The site addressed here, on a TfoX N-terminal domain-containing protein from Alphaproteobacteria, posed a problem of mixed chemistry. Aromatic and methionine side chains lay across its strands and an adjoining loop, with charged residues nearby, so a binder had to cover a nonpolar surface while accommodating polar groups. Every structure and every effect on binding described below was a computational prediction, not a measurement.

Target sequence: MAVSAEYKEFLAEQLERLGPVRFRGMFGGAGVYLDDLMLGLIFDETLYFKVDDRNRADYEAEEKGPFTYEMSDGTTGALHYYEVPERLYDDPDELVQWARKAMEVMRAARAEKLARAARAAERKKAATKKQKATPAKASPSKKPSRKPKA

Starting 94-residue minibinder: MSKSKDKKNYEVTITVKSPEGVSELGPIKVTLKLLAMFAMLIANQLEEADEPLTIRLRIKKGDKVRDYEFSSKNLKRNELTFKALYKEFFEPEE

Predicted complex (target, then binder):
Amino acid sequence: MAVSAEYKEFLAEQLERLGPVRFRGMFGGAGVYLDDLMLGLIFDETLYFKVDDRNRADYEAEEKGPFTYEMSDGTTGALHYYEVPERLYDDPDELVQWARKAMEVMRAARAEKLARAARAAERKKAATKKQKATPAKASPSKKPSRKPKA
Amino acid sequence: MSKSKDKKNYEVTITVKSPEGVSELGPIKVTLKLLAMFAMLIANQLEEADEPLTIRLRIKKGDKVRDYEFSSKNLKRNELTFKALYKEFFEPEE
Repeated sequence: MAVSAEYKEFLAEQLERLGPVRFRGMFGGAGVYLDDLMLGLIFDETLYFKVDDRNRADYEAEEKGPFTYEMSDGTTGALHYYEVPERLYDDPDELVQWARKAMEVMRAARAEKLARAARAAERKKAATKKQKATPAKASPSKKPSRKPKA
Repeated sequence: MSKSKDKKNYEVTITVKSPEGVSELGPIKVTLKLLAMFAMLIANQLEEADEPLTIRLRIKKGDKVRDYEFSSKNLKRNELTFKALYKEFFEPEE
């Protein structure tokens, strides 16, 4: 079932102090976005926020945990989206505080992705510069190559 | 007590191919809810991709096995593939 317009309007109102959240419907649920970051998910009229070690304790205190699954090697994997406690739906100030922490998690993940991309770009730039610095292979026939290459 | 959405009736394998290599999760047994969440996360990952990304999703429910392939290079085609997946597993069978 698609997420109702009423549920989305309710959440947008409760999260107004966080900012202009938007919803993207899919698979009978929706992604919850701010600043092009997906801080949460909606499925079966239940809200889930992204969690890591920054905000996990808040959820564990409410007896909420991740979705777990058994991997082929017998170890347990987890999907780190935790159910938002129902009591927060009528407490927009606290709901916004929990949502801000989820945004911190997502901003940290984006920062790490950008740092990896920057390192990869620097490696490619260095490789290209090194390739240009050895024109002896691409230059006209030269003298015997006793000299080491750079 | 045991509702169908709460049963781990779906066996899922997710394969991600990128310029950096291939990774695979699964096979794992999941509920319909967790399947939906994986699908939503896959869709988001494809839209945010900075490089070519191919994701293959295999879903098994009983004797039914379906393979779905998604690419960051063709988000429009992905929408059709996600719709087929939704119709196959999230809508009631006739």

The binder's first helix lay across the target's strands, its second helix met target Phe27, and its own strands touched target Tyr69 and Met71. Each design was made from, and compared with, the best sequence so far, termed the parent sequence.

## Design 1: positions 34 and 40

Relative to the parent sequence, p.Leu34Pro/p.Met40Ile weakened the predicted association with the target. In the first helix, Pro34 kept leucine's contact with target Phe67 but lost Leu79. Ile40 gave up target Phe27, Gly29 and Ala30 while gaining Met38 and Phe43, and the salt bridge from binder Lys5 to target Asp44 disappeared. Proline and β-branched isoleucine can both destabilize helices, so either may have contributed.

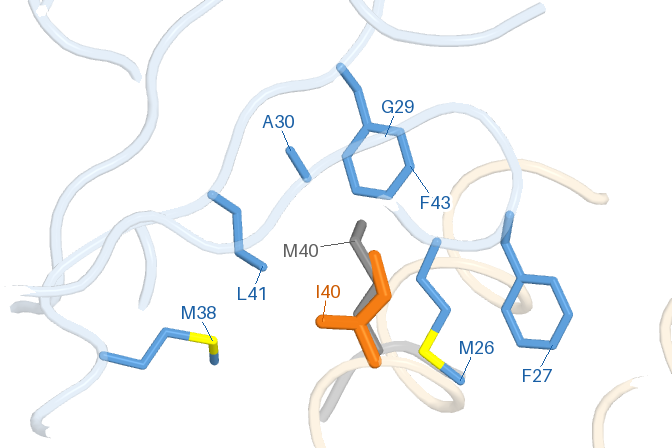
Binder p.Met40Ile beside target Met26, Phe27, Gly29, Ala30, Met38, Leu41 and Phe43, with the old side chain gray, the new one orange and target residues blue. Only one of the repeated predictions is pictured each time, with dashes for its possible hydrogen bonds; the discussion ignores those that don't recur across predictions.

## Design 2: position 34

As a result of p.Leu34Phe, predicted affinity decreased. The ring retained target Phe67 and Leu79 and added Thr68 and Tyr69, while binder Lys5 lost its salt bridge to target Asp44. Wider contact was thus no guarantee of improvement; the rigid ring may have fitted less comfortably than leucine.

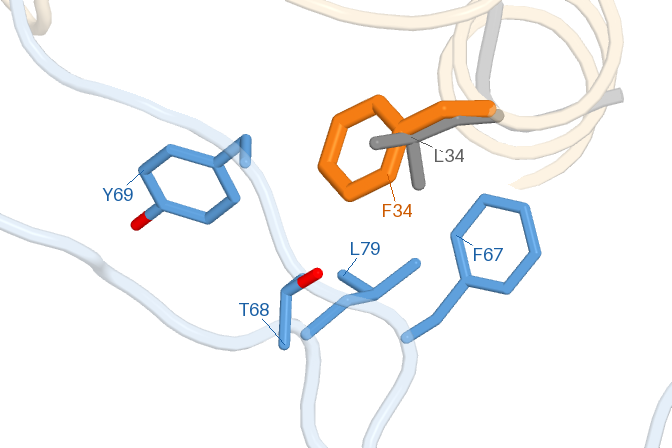
Binder p.Leu34Phe with target Phe67, Thr68, Tyr69 and Leu79.

## Design 3: positions 26 and 85

Modelled binding of the target after p.Gly26Thr/p.Leu85Ile deteriorated. Binder Gly26, in a loop, had only grazed target Ser72, whereas threonine rested against Met71. In the second helix, Ile85 preserved the contact with target Phe27. Binder Lys29 gained a backbone hydrogen bond to target Glu70, but the binder's Lys5 salt bridge and the contact of its Leu25 with target Tyr69 were among the losses. Threonine may have restricted the loop, although its effect was not isolated.

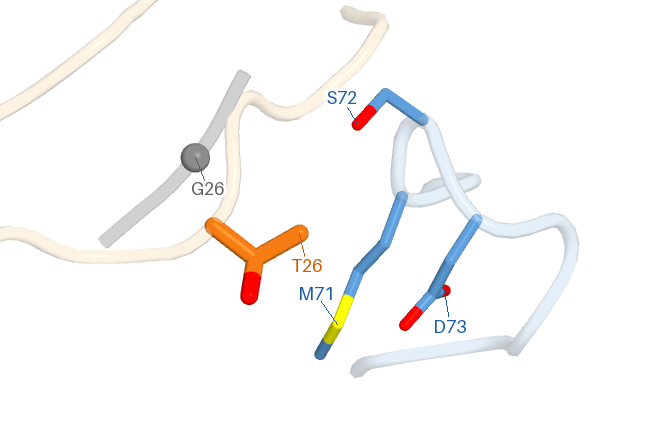
Binder p.Gly26Thr near target Met71, Ser72 and Asp73, with the old binder superimposed on the new pose.

## Design 4: positions 38 and 82

Carrying p.Phe38His/p.Phe82Asp, the binder was predicted to be impaired in binding relative to the parent sequence. His38, in the first helix, still met target Tyr69, but Asp82, in the second, lost phenylalanine's contact with target Phe27. Binder Arg77 also approached the like-charged target Arg24. Replacing an aromatic partner of that ring with a carboxylate was a plausible, though unseparated, cause.

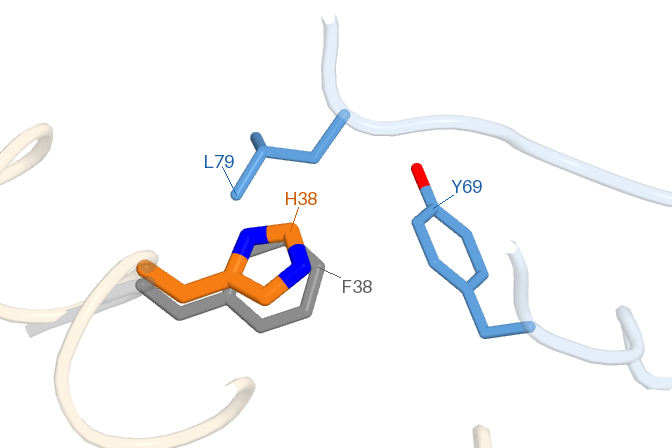
Binder p.Phe38His with target Tyr69 and Leu79.

## Design 5: position 90

Swapped into the parent sequence, p.Phe90Met did not appreciably alter computed binding. Methionine lay against target Phe27 as phenylalanine had, suggesting that this second-helix position did not require a ring. The mutation was not retained.

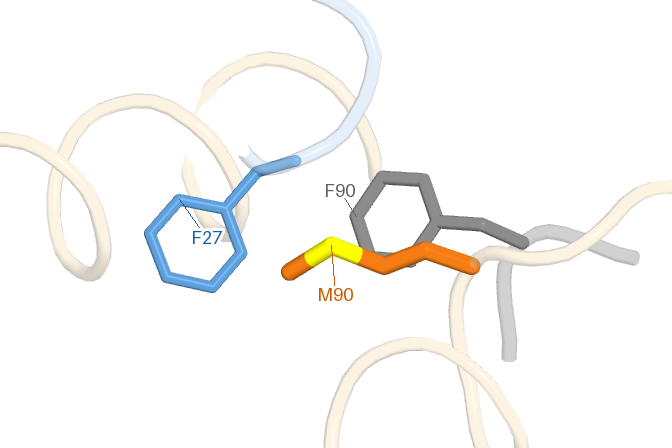
Binder p.Phe90Met with target Phe27.

## Design 6: position 41

Relative to the parent sequence, p.Leu41Tyr weakened the modelled association. Tyrosine kept leucine's partners, target Leu79 and Tyr81, and binder Asp50 gained contact with target Lys113 and Ala117. However, binder Met37 lost target Leu79 and binder Met40 lost target Gly29, suggesting that the larger side chain unsettled its neighbors along the first helix.

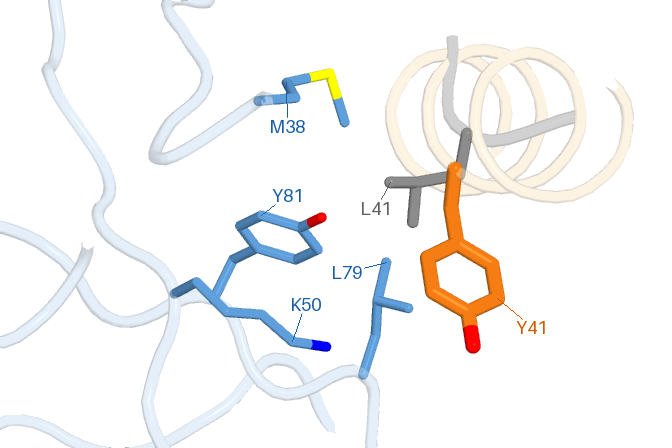
Binder p.Leu41Tyr with target Met38, Lys50, Leu79 and Tyr81.

## Design 7: position 39

As a result of p.Ala39Thr, expected affinity fell. Both residues touched target Phe27 from the first helix, and the only interaction lost was the hydrogen bond from binder Lys33 to target Tyr48. The contacts offered little explanation, though a polar, β-branched residue may have suited a helix beside an aromatic ring less well than alanine.

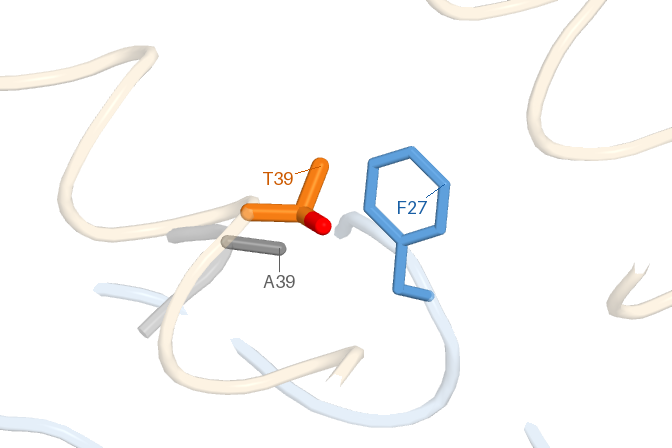
Binder p.Ala39Thr with target Phe27.

## Design 8: positions 33 and 34

Predicted binding after p.Lys33Pro/p.Leu34Tyr deteriorated sharply. Binder Lys33 had lain against target Phe43 and Phe67 and hydrogen-bonded to Tyr48; proline merely brushed Phe43. Tyr34 kept target Phe67 but lost Leu79, and binder Met40 lost target Leu41. Altering these adjacent residues together probably unseated this end of the first helix.

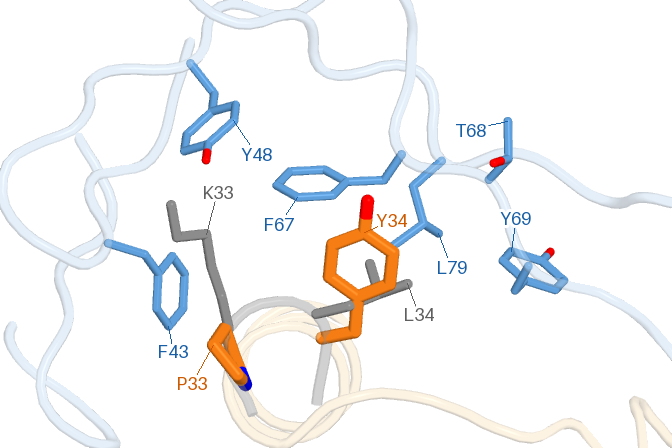
Binder p.Lys33Pro/p.Leu34Tyr with target Phe43, Tyr48, Phe67, Thr68, Tyr69 and Leu79.

## Design 9: position 33

Carrying p.Lys33Ile, the binder was essentially unchanged in predicted binding, and the parent sequence was kept. Isoleucine remained against target Phe43 but lost Phe67 and the hydrogen bond to Tyr48. That bond therefore appeared dispensable, at least with a sizeable nonpolar side chain in place, and its loss was unlikely by itself to explain Designs 7 and 8.

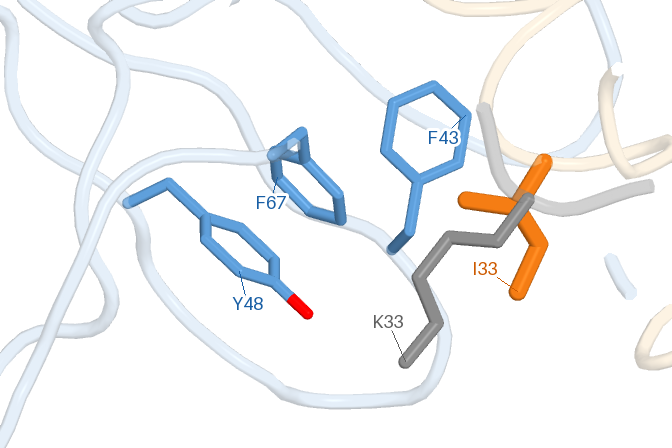
Binder p.Lys33Ile with target Phe43, Tyr48 and Phe67.

## Design 10: position 50

Swapped into the parent sequence, p.Asp50Glu left modelled binding about the same and was not retained. The loop aspartate had scarcely reached target Lys113, while the longer glutamate rested against Leu114. No salt bridge formed, which may explain why the extra reach mattered little.

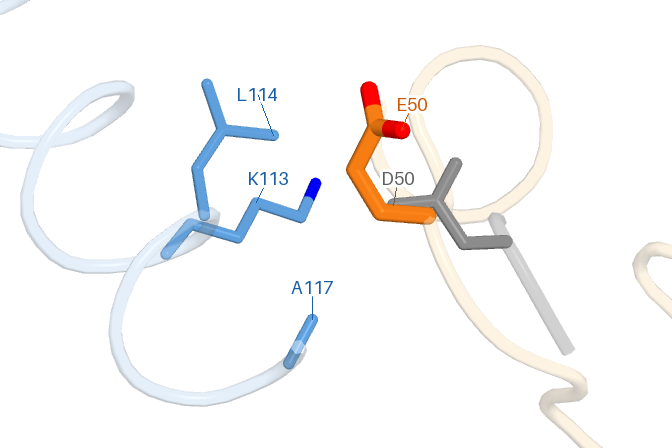
Binder p.Asp50Glu with target Lys113, Leu114 and Ala117.

## Design 11: positions 37 and 82

Relative to the parent sequence, p.Met37His/p.Phe82Val greatly weakened the predicted association. His37, in the first helix, retained target Tyr48 and Phe67, lost Leu79 and gained Leu41 and Phe43. Val82 still touched target Phe27. Burying a polar imidazole among largely nonpolar groups may have been costly, as may shrinking a partner of that ring; the design could not distinguish the two.

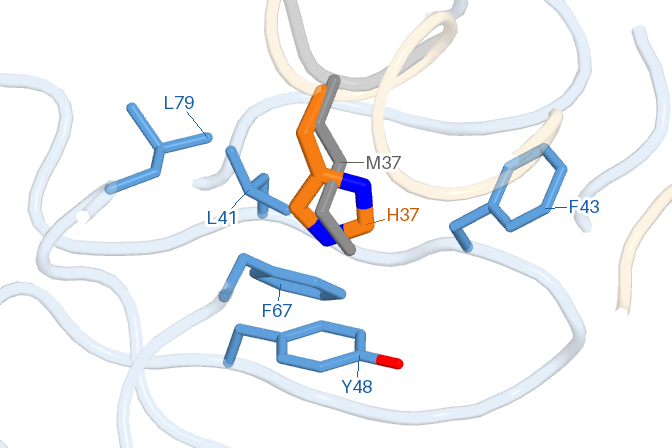
Binder p.Met37His with target Leu41, Phe43, Tyr48, Phe67 and Leu79.

## Design 12: positions 44 and 86

As a result of p.Asn44Tyr/p.Tyr86Asn, predicted affinity increased, and this design became the parent sequence. In the first helix, Tyr44 gave up asparagine's hydrogen bond to target Tyr33 but covered a broader nonpolar patch, adding Leu37 and Met106 to Tyr33 and Met38. In the second, Asn86 stayed against target Phe27 and hydrogen-bonded to its backbone. New salt bridges joined binder Glu48 to target Arg110 and binder Glu79 to target Arg24. Either mutation, or both, could have supplied the gain.

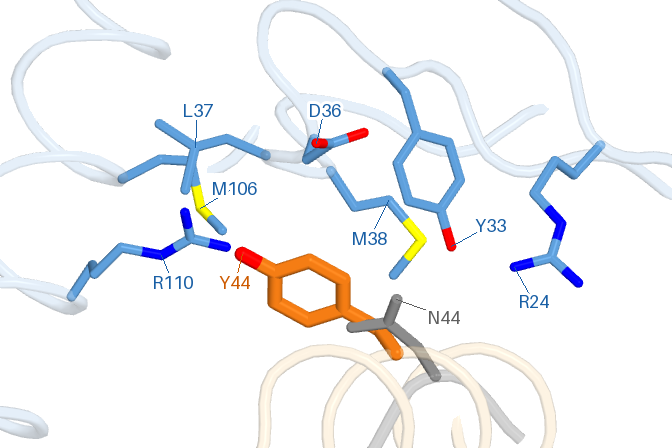
Binder p.Asn44Tyr with target Arg24, Tyr33, Asp36, Leu37, Met38, Met106 and Arg110.

## Design 13: positions 33 and 44

Computed binding after p.Lys33Ser/p.Tyr44Met deteriorated markedly. Ser33 retained only target Phe43, and Met44 only target Met38, abandoning Tyr33, Leu37 and Met106. Since isoleucine had been tolerated at binder position 33 with the same remaining contact, loss of the tyrosine ring was the likelier cause, although the small, polar serine could have contributed.

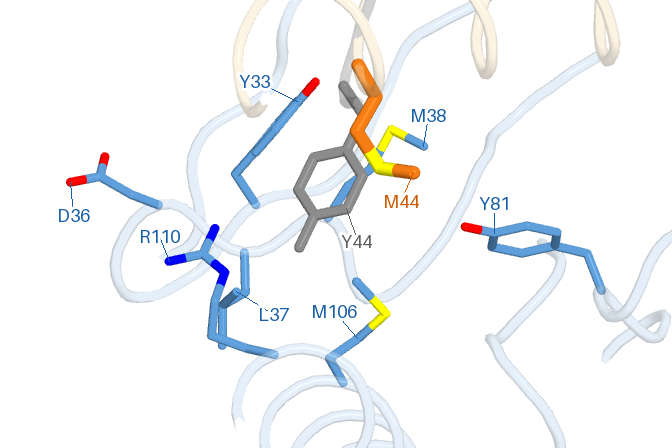
Binder p.Tyr44Met with target Tyr33, Asp36, Leu37, Met38, Tyr81, Met106 and Arg110.

## Design 14: position 40

Carrying p.Met40Phe, the binder was improved in predicted binding and became the new parent sequence. Phenylalanine kept methionine's contacts with target Met26, Phe27, Gly29, Ala30 and Leu41 and added Gly31, Met38 and Phe43. Glycine and alanine leave room on a protein surface, and the broad ring plausibly filled that space better. Neighboring contacts shifted: binder Lys33 gained a salt bridge to target Asp44, binder Met37 exchanged target Leu79 for Phe43, and binder Ala43 lost target Met26.

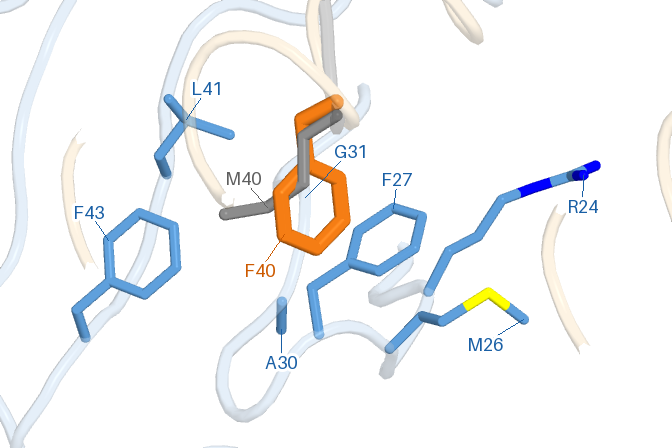
Binder p.Met40Phe with target Arg24, Met26, Phe27, Ala30, Gly31, Leu41 and Phe43.

## Design 15: position 29

Swapped into the parent sequence, p.Lys29Arg made no clear difference to expected binding and was not retained. Neither residue at this strand position contacted the target persistently, and the positive charge was conserved.

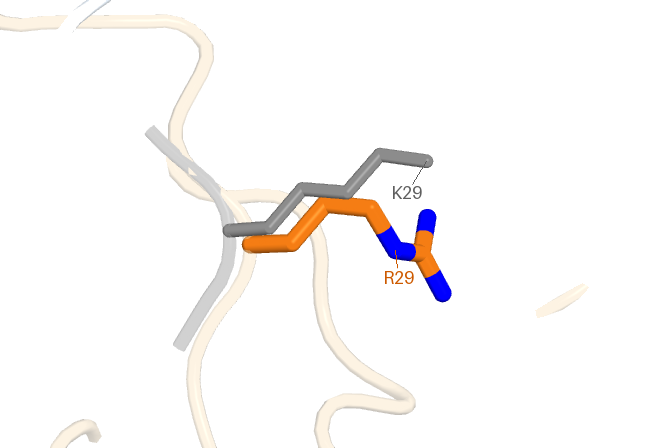
Binder p.Lys29Arg, with no target residue close enough to be drawn.

## Design 16: positions 38 and 43

Relative to the parent sequence, p.Phe38His/p.Ala43Met left the predicted association about the same, and neither mutation was kept. His38 held target Leu79 but lost Tyr69, while Met43, also in the first helix, reached target Arg24 and Phe27 where alanine had made no lasting contact. Binder Leu25 lost target Met71. Gains and losses may have cancelled, or histidine may simply have been tolerated, which would point to Asp82 as the liability in Design 4.

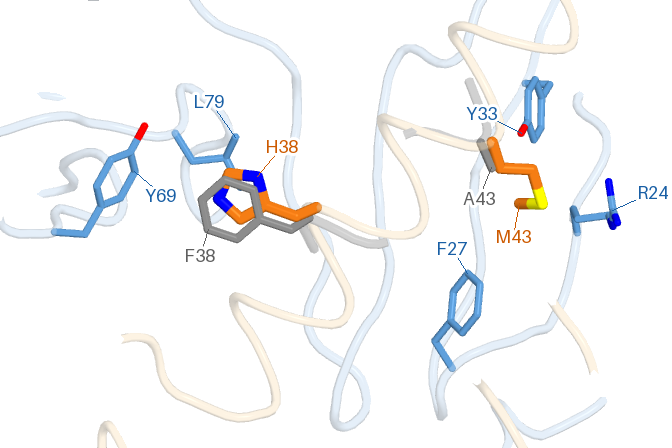
Binder p.Phe38His/p.Ala43Met with target Arg24, Phe27, Tyr33, Tyr69 and Leu79.

## The final design and the requirements of the site

Design 14, carrying p.Met40Phe/p.Asn44Tyr/p.Tyr86Asn, was the best overall. It was predicted to bind far better than the starting design, with a confidently modelled interface.

Final sequence: MSKSKDKKNYEVTITVKSPEGVSELGPIKVTLKLLAMFAFLIAYQLEEADEPLTIRLRIKKGDKVRDYEFSSKNLKRNELTFKALNKEFFEPEE

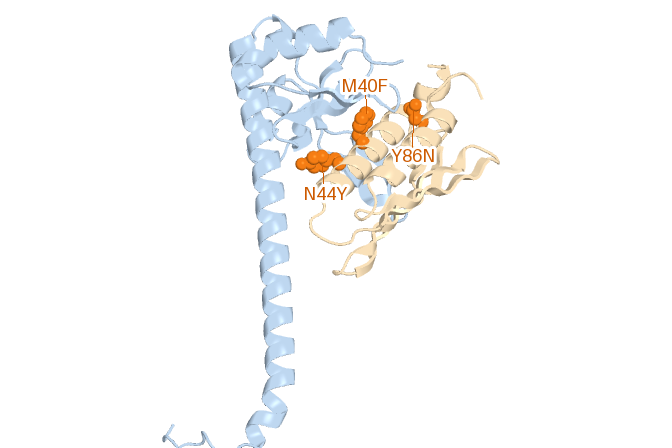
The final complex, with the target pale blue, the binder pale orange and the side chains that differ from the start as orange spheres.

The predictions favored an interface carried by the binder's first helix, with phenylalanine at position 40 spanning the target surface from Met26 to Gly31, together with Met38, Leu41 and Phe43. They also favored Tyr44 over target Tyr33, Leu37, Met38 and Met106, introduced together with Asn86 and its hydrogen bond to the backbone of target Phe27. That target ring was best surrounded by nonpolar groups: a small alanine at binder position 39, Phe82, Leu85, and phenylalanine or methionine at position 90. Leucine was preferred at binder positions 34 and 41, and Met37 remained between them, against target Leu41, Phe43 and Phe67.

At the margins, binder Lys5 and Lys33 paired with target Asp44, binder Glu47 with target Arg24, and binder Glu48 with target Arg110 and Lys113, although position 33 had tolerated isoleucine. The predictions argued against aromatic residues at binder positions 34 and 41 and threonine at 39. Less firmly, because these mutations came in pairs, they disfavored proline at 33 or 34, histidine at 37, methionine at 44, and aspartate or valine at 82. Added bulk was favored only where the target appeared to have room for it.